User: A phenylalanine juts from a helix at the site in question, on the CheB-type methylesterase domain of the protein-glutamate methylesterase/protein-glutamine glutaminase from Hydrogenovibrio crunogenus.

The target is: SKPSHKVIALGASTGGTEAIKEVLMRLPSTTPAIVITQHIPASFSLPFAQRMNSVSEMEVTQAEDRQPILAGHVYIAPGDKHLLVERTSSGYICRLNDGPPVNRHKPSVDVMFRTVVQSVGKNAVGVLLTGMGADGAKGMKELQEIGVPTIVQDEKTCVVWGMPGEAVKLGAADYVLPLGSIPEKILALIKK

The starting 72-residue minibinder is: MVKTYQATPEERAEIERLADKLGMDLAEDPIEFDGIPGIIHLLPGNRIVFEAYGEVEISLDEILELMRELAR

Predicted structure:
């Protein structure tokens, strides 16, 4: 596999395990790298990643510190650490940060999104799915402000219209879409 | 797996009472049914969500019965 030029950054909470499954089931193995923060208890992030791997054409793993970010791979934040994206001379790597909760969450979607703003810039696509609370909404706005396309799951298909609803309230969503349409939009956006 | 239930006010109150008795933070403390762990979310409008980290068939009545058993 080769270093990913584009990075899809995706956040979710309540209902996100099923929403993420629906997205990943429809993406081909040729999709650029995806980094995911799902609010999930620490002991369940690895089994969650393993289940997603079993239903996806992409290679889905729980992120490890300093792991290269490769096309066709999905990196899921461990349930007890923040997942960060760092630029290096040869591409992007995952970093894991054991800092305090942000927005009362560890991992936090906002933490991941902010490092995507800093490290990936315009080569990112931001996606925010179902979840309670507001984590990720500000990070989505920051992505949008630097020209990154942003997708949120629509109210009708969300289990909880919290995190995506807050992003819409901030004007952070370029696209507000039913869950079933999100994979196709991701693929359209990464071709540009 | 995610299952959503429409609870009565009485069912929602019972879940809250049992969580208090157990010292549980529902959103952080998983509960196991048939060996499959999951998280119970309490949403506005007396909606209850069970977000399991596996495949399981479970009703709201079964969730309540499980919590009562744990609280004994």
């Amino acid at each position: 596999s080769k270093p990913s030029h584009k990075v899809i950054a995706l956040g979710a909470s309540t209902g996100g395990t099923e929403a993420i499954k629906e997205v990943l089931m429809r993406l081909p193995s040729t999709t650029p790298a995806i980094v995911i923060t799902q609010h999930i208890p620490a002991s369940f992030s690895l089994p969650f990643a393993q289940r997603m791997n079993s239903v996806s054409e992409m290679e889905v793993t729980q992120a490890e510190d300093r792991q290269p970010i490769l096309a066709g791979h999905v990196y899921i934040a461990p349930g007890d650490k923040h997942l960060l994206v760092e630029r290096t001379s040869s591409g992007y790597i995952c970093r894991l940060n054991d800092g305090p909760p942000v927005n009362r969450h560890k991992p936090s979607v906002d933490v991941m999104f902010r490092t995507v703003v800093q490290s990936v810039g315009k080569n990112a696509v931001g996606v925010l799915l179902t979840g309670m609370g507001a984590d990720g909404a500000k990070g989505m706005k920051e992505l949008q402000e630097i020209g990154v396309p942003t997708i949120v799951q629509d109210e009708k298909t969300c289990v909880v219209w919290g995190m995506p609803g807050e992003a819409v309230k901030l004007g952070a969503a370029d696209y507000v879409l039913p869950l079933g349409s999100i994979p196709e939009k991701i693929l359209a956006l990464i071709k540009k | 797996m995610v299952k959503t239930y429409q609870a009565t006010p009485e069912e929602r109150a019972e879940i809250e009472r049992l969580a208090d008795k157990l010292g549980m933070d529902l959103a952080e403390d998983p509960i196991e049914f048939d060996g499959i762990p999951g998280i119970i979310h309490l949403l506005p409008g007396n909606r209850i969500v069970f977000e399991a980290y596996g495949e399981v068939e479970i009703s709201l009545d079964e969730i309540l019965e499980l919590m009562r058993e744990l609280a004994r």

How do they meet?

Advisor: All structures and binding outcomes here come from computed models, not measurements. That phenylalanine, target Phe44, lies against binder Pro30, Pro37 and Tyr53. Binder Glu51 hydrogen-bonds to the backbone of target Gly15, Gly16 and Thr17, where a loop enters a helix. Binder Leu43 covers target Met132 and Val160, and binder Glu55 pairs with target Arg51.

User: After Glu28→His/Ile39→Leu, does the binder attach better than before?

Advisor: No, it is predicted to attach about as before, so the starting design remains the current lead. Binder Glu28, in a loop, only grazes target Pro41, and histidine adds equally faint contacts with target Arg104 and His105. On the binder's third strand, leucine rests on Pro41 as isoleucine does. Binder Tyr53 shifts toward target Pro47 and Phe48, trading one set of neighbours for another.

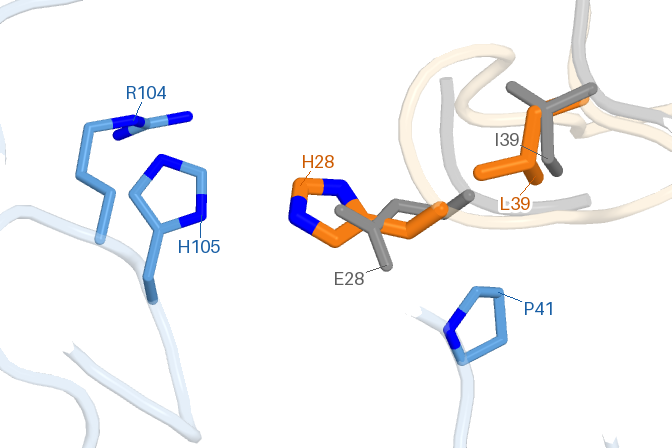
Glu28→His/Ile39→Leu is shown with old side chains gray, new ones orange, and target Pro41, Arg104 and His105 blue. In every panel, a dashed line is a polar contact in that particular model; only those that persist from model to model count as bonds in the text.

User: Is the Phe33→Leu/Pro37→Ile design an improvement over the current lead?

Advisor: No, it is a predicted step backward, and is dropped. Binder Pro37, on the third strand, lies against target Phe44, while Phe33, on the second, has no consistent target contact. The mutant cannot be placed reliably on the target. Either the Phe44 contact or the binder's own fold may suffer, and the two mutations cannot be separated.

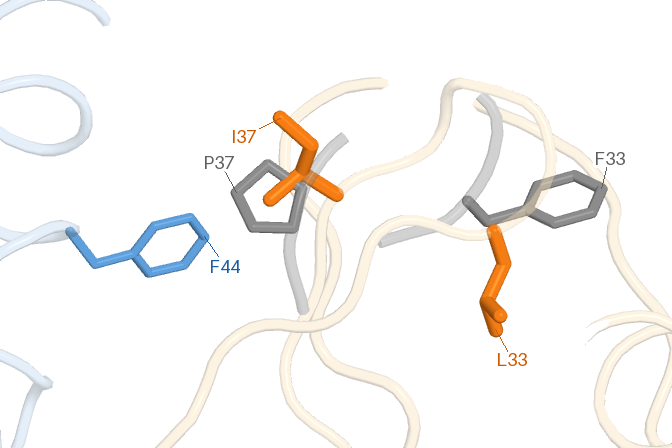
Phe33→Leu/Pro37→Ile is shown with target Phe44.

User: Suppose Gly54→Asp/Glu55→Asp is introduced. What happens to binding?

Advisor: It is expected to improve greatly, and this becomes the current lead. In this binder loop, Gly54 hardly reaches target Arg51, whereas Asp54 forms a salt bridge with it. Asp55 keeps the glutamate's bridge to Arg51 and adds one to target Lys21. Binder Met1 also settles against target Thr17, Lys21 and Phe48. Two adjacent carboxylates plausibly suit these two basic helix residues, though neither mutation can be credited alone.

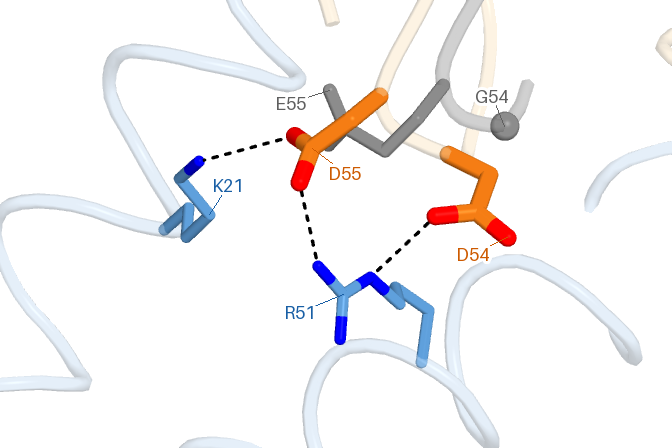
Gly54→Asp/Glu55→Asp is shown with target Lys21 and Arg51.

User: Would Leu42→Val/Tyr53→Ile disrupt binding?

Advisor: Yes, modelled binding weakens, so neither is kept. On the binder's third strand, valine loses Leu42's faint touch on target Met132. In the loop, Ile53 meets target Phe44, Pro47 and Phe48 just as tyrosine does, but binder Met1 loses contacts with target Thr17, Glu18 and Lys21. That loss may outweigh new contacts elsewhere with target Val159 and Met132.

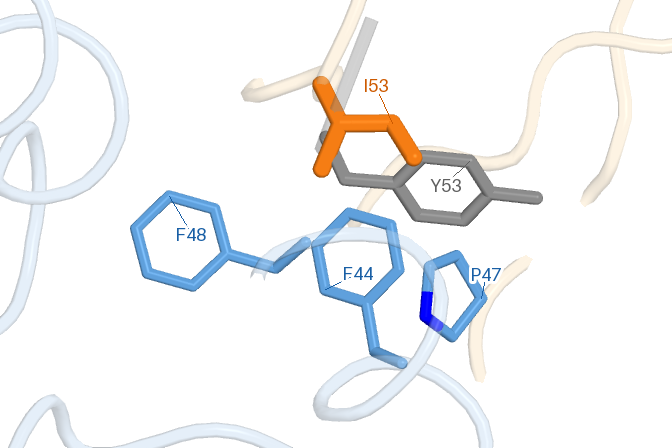
Tyr53→Ile is shown with target Phe44, Pro47 and Phe48.

User: Can Ile39→Leu alone be regarded as beneficial?

Advisor: Yes, it is predicted to be slightly beneficial, and it joins the current lead. Both side chains reach from the binder's third strand to target Pro41 and Phe44, and binder Asp54 now also nestles against target Arg51. Leucine may fit this nonpolar patch a little better, although the earlier design pairing it with His28 shows no gain.

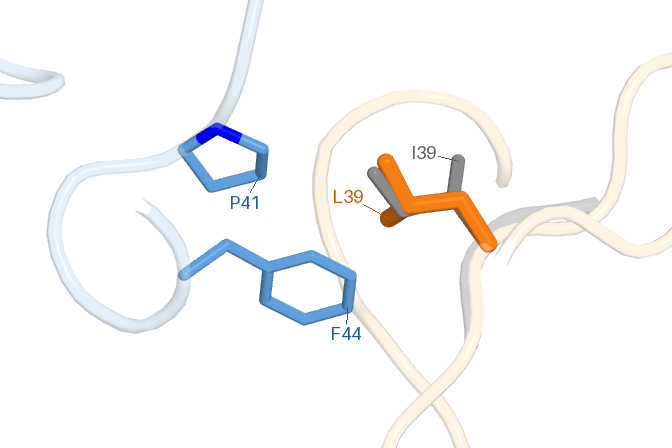
Ile39→Leu is shown with target Pro41 and Phe44.

User: Does the binder attach better after Glu28→Trp?

Advisor: No, it is computed to attach less well, and Glu28 stays. Where the loop glutamate only brushes target Pro41, tryptophan spreads over target His39, Ile40 and Pro41. However, binder Met1 loses packing against target Glu18 and Lys21, and binder Ala52 loses its backbone hydrogen bond to target Thr17. The bulky ring may win local contact by nudging the rest of the binder out of position.

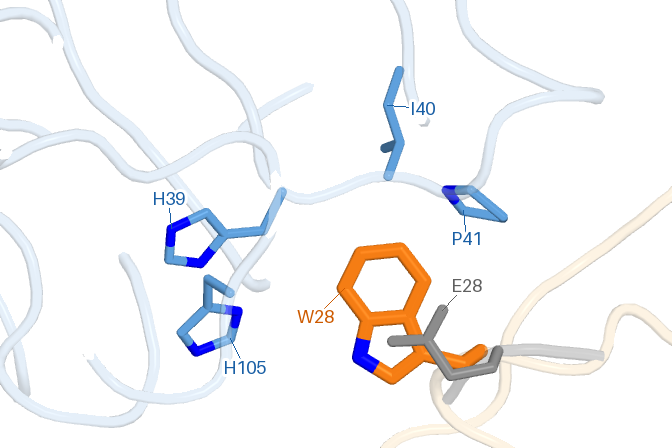
Glu28→Trp is shown with target His39, Ile40, Pro41 and His105.

User: Is Val2→Ile/Asp55→Glu an improvement over the current lead?

Advisor: Yes, a slight predicted improvement, and both are carried forward. On the binder's first strand, Ile2 still touches target Glu18, but lacks valine's backbone hydrogen bond to it and its contact with target Gly15. Binder Glu55 keeps the bridges to target Lys21 and Arg51 while coming near the like-charged Glu18. These contacts do not explain the gain.

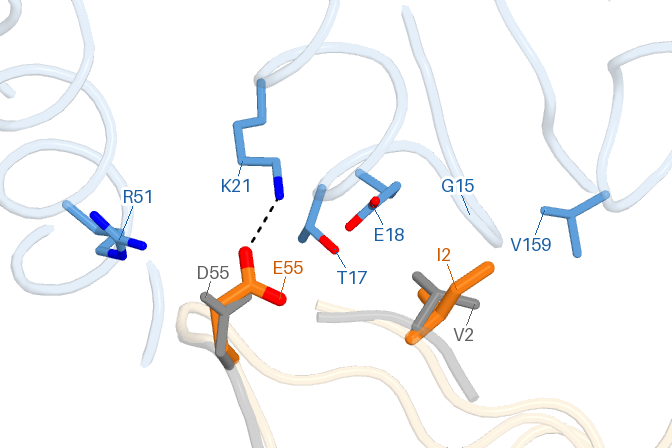
Val2→Ile/Asp55→Glu is shown with target Gly15, Glu18, Lys21 and Arg51.

User: Suppose the binder carries Leu39→Ser/Glu51→Asp. How does binding respond?

Advisor: It is expected to weaken sharply, and the design is discarded. No dependable bound arrangement emerges, so only the old contacts offer clues. Serine removes most of the nonpolar surface that binder Leu39 offers target Pro41 and Phe44. Binder Glu51 reaches from the fourth strand to the start of a target helix, where free backbone NH groups typically welcome a carboxylate. Aspartate, one carbon shorter, may fall short, but either mutation could be responsible.

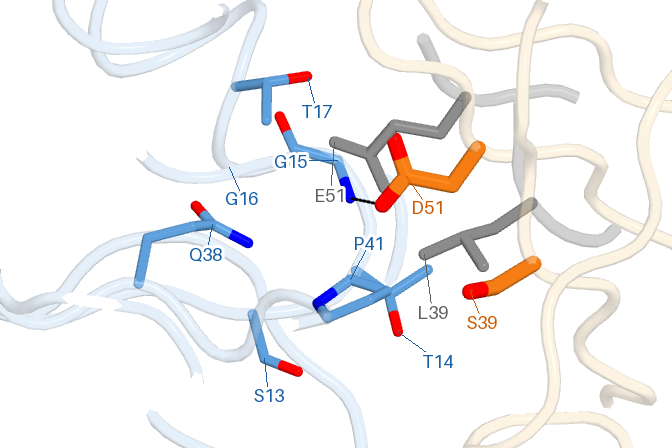
Leu39→Ser/Glu51→Asp is shown with target Gly15, Gly16, Thr17 and Pro41.

User: Would Tyr53→Ile by itself disrupt binding?

Advisor: Yes, predicted binding is badly disrupted, so tyrosine stays. In the current lead, binder Tyr53 lies on target Pro47 and Phe48. Isoleucine touches these plus target Phe44 and Arg51, yet binder Met1 loses its packing on target Thr17, Glu18 and Lys21. The flat ring may seat the loop in a way that leaves Met1 in place, which touching more residues does not replace.

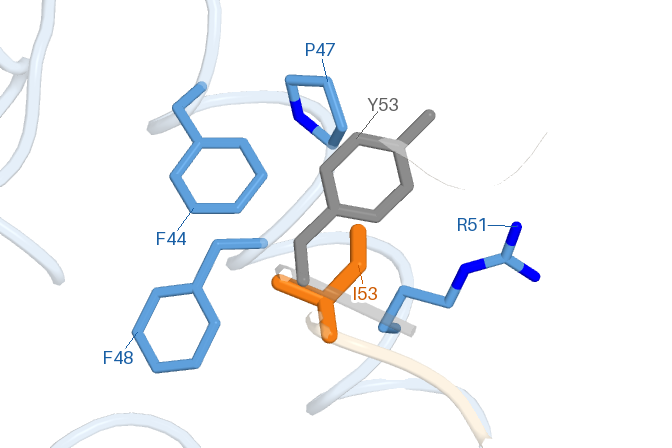
Tyr53→Ile is shown with target Phe44, Pro47, Phe48 and Arg51.

User: If His41→Tyr/Leu43→Met goes in, what happens to binding?

Advisor: Computed binding decreases steeply, and the current lead stands. Both positions lie on the binder's third strand. Tyr41 keeps histidine's contact with target Thr14 and adds target Met132, while Met43 covers target Met132 and Val160 as leucine does. Binder Met1 loses its hold on target Thr17 and Glu18. Added bulk may tilt the binder, though which mutation matters is unresolved.

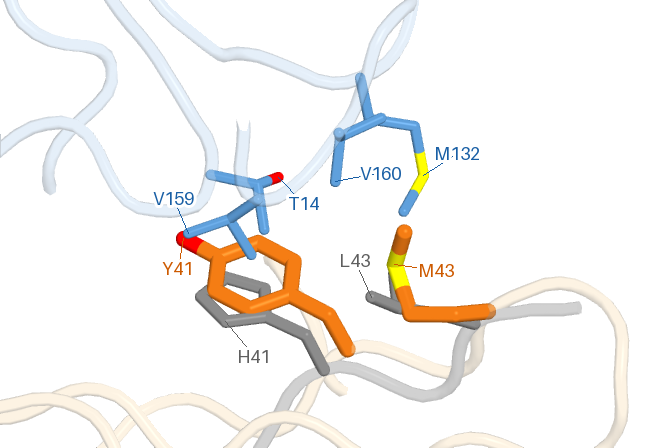
His41→Tyr/Leu43→Met is shown with target Thr14, Met132, Val159 and Val160.

User: Can Tyr53→Trp/Asp54→Glu be regarded as beneficial for engaging the target?

Advisor: No, it is predicted to be highly detrimental, and is set aside. Binder Trp53 keeps target Phe48 but leaves Pro47 for target Thr17, Ile40, Pro41 and Phe44. Binder Glu54 loses the aspartate's salt bridge to target Arg51 and finds no stable partner, and Met1 again loses packing. The charge is unchanged, so the longer acid or the larger ring probably upsets the loop's geometry.

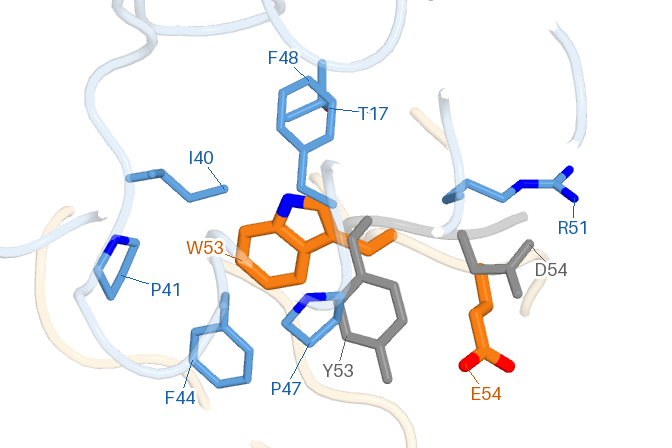
Tyr53→Trp/Asp54→Glu is shown with target Phe44, Pro47, Phe48 and Arg51.

User: After Tyr53→Glu, does the binder attach better?

Advisor: No, it is predicted to attach far less well, and the mutation is not kept. The binder's ring on target Pro47 and Phe48 is gone, and the models give no trustworthy placement. Burying a carboxylate against that nonpolar patch is probably costly, even though acids suit the next two loop positions.

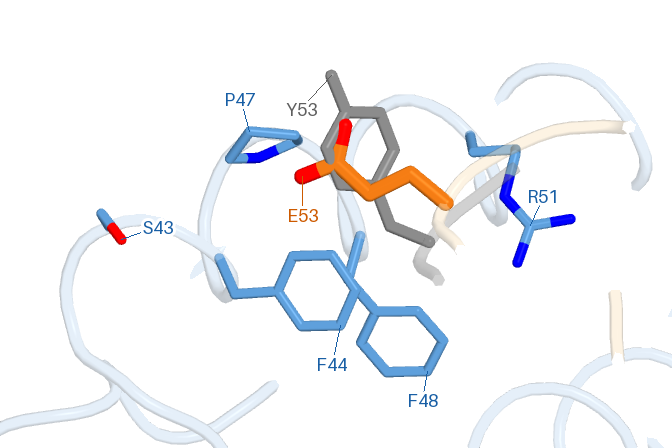
Tyr53→Glu is shown with target Phe44, Pro47, Phe48 and Arg51.

User: Is the Tyr53→Leu design an improvement?

Advisor: No, it is a step backward in modelled binding, and the current lead is unchanged. Binder Leu53 retains target Pro47 and Phe48 and adds target Thr17 and Phe44, while binder Met1 loses packing on target Thr17, Glu18 and Lys21. The penalty is milder than with isoleucine or glutamate, but being nonpolar is apparently not enough here.

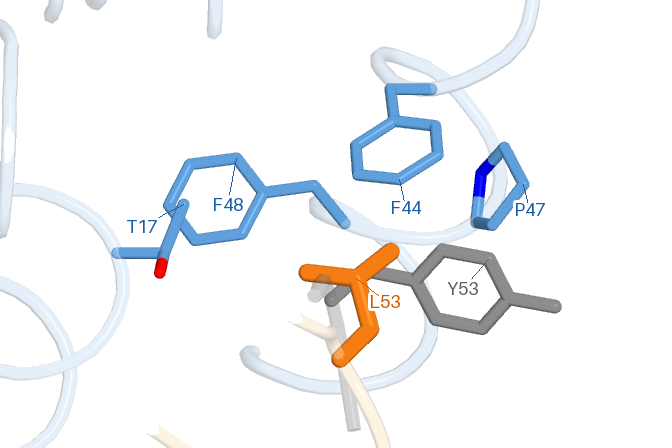
Tyr53→Leu is shown with target Thr17, Phe44, Pro47 and Phe48.

User: Suppose Leu39→Val is introduced. What becomes of binding?

Advisor: Little change is predicted, so Leu39 remains. The smaller valine still reaches target Pro41 and Phe44. Binder Ile2 gains a backbone hydrogen bond to target Glu18, and binder Glu55 no longer crowds that acid, with no net benefit. This strand position seems to tolerate several branched nonpolar side chains.

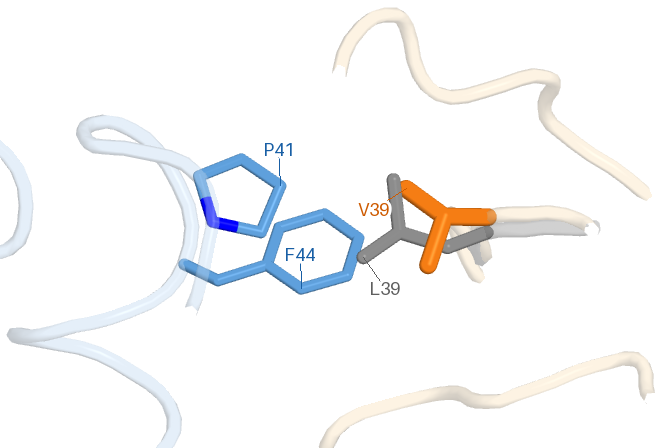
Leu39→Val is shown with target Pro41 and Phe44.

User: Would Gly38→Arg/Tyr53→Leu disrupt binding?

Advisor: Yes, computed binding is severely disrupted, and neither is adopted. On the binder's third strand, Arg38 merely skims target Phe44, as glycine does. Binder Leu53 again adds target Thr17 and Phe44, now with a backbone hydrogen bond to target Arg51, and Met1 loses the same packing. The drop exceeds that of leucine alone, suggesting that arginine adds a cost its contacts do not reveal.

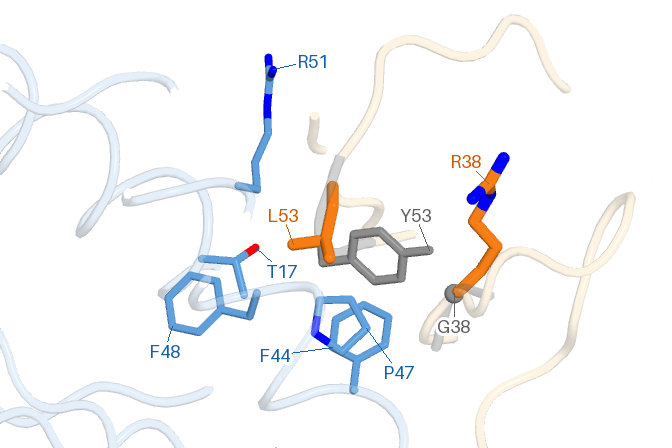
Gly38→Arg/Tyr53→Leu is shown with target Thr17, Phe44, Pro47, Phe48 and Arg51.

User: Which design is best overall?

Advisor: The one carrying Val2→Ile/Ile39→Leu/Gly54→Asp, with position 55 back at its original glutamate. It is predicted to bind far better than the start, with a confidently modelled interface.

Its sequence is: MIKTYQATPEERAEIERLADKLGMDLAEDPIEFDGIPGLIHLLPGNRIVFEAYDEVEISLDEILELMRELAR

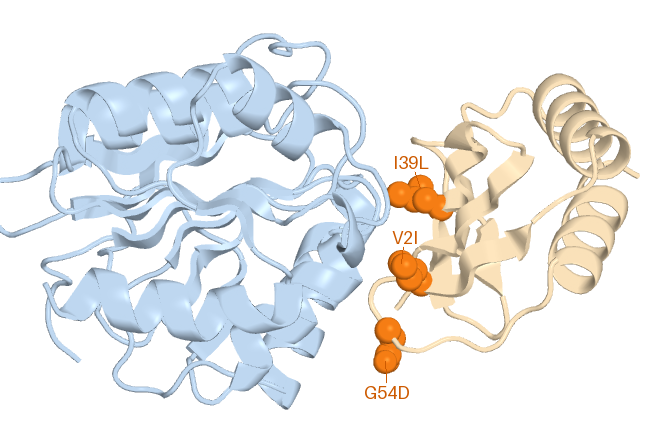
The final complex is shown with the target pale blue, the binder pale orange, and side chains that differ from the start as orange spheres.

User: What does this target want from a binder?

Advisor: The predictions favor an acidic loop facing target Lys21 and Arg51, with aspartate at binder position 54 and either acid at 55. Beside it, they favor Tyr53 on target Pro47 and Phe48 over every replacement tried. Binder position 39 suits a branched nonpolar side chain against target Pro41 and Phe44, with binder Pro30 and Pro37 also meeting that phenylalanine.

They also favor keeping binder Glu51 at the target's helix start, His41 on target Thr14, and Leu43 on target Met132 and Val160, although these, like Pro37, are only changed in paired mutations.

The models disfavor a carboxylate at position 53 and the bulkier substitutions tried at 28 and along the third strand. Many weaker designs gain contacts while loosening binder Met1 from target Thr17, Glu18 and Lys21, so a new contact appears most promising when it leaves that packing intact.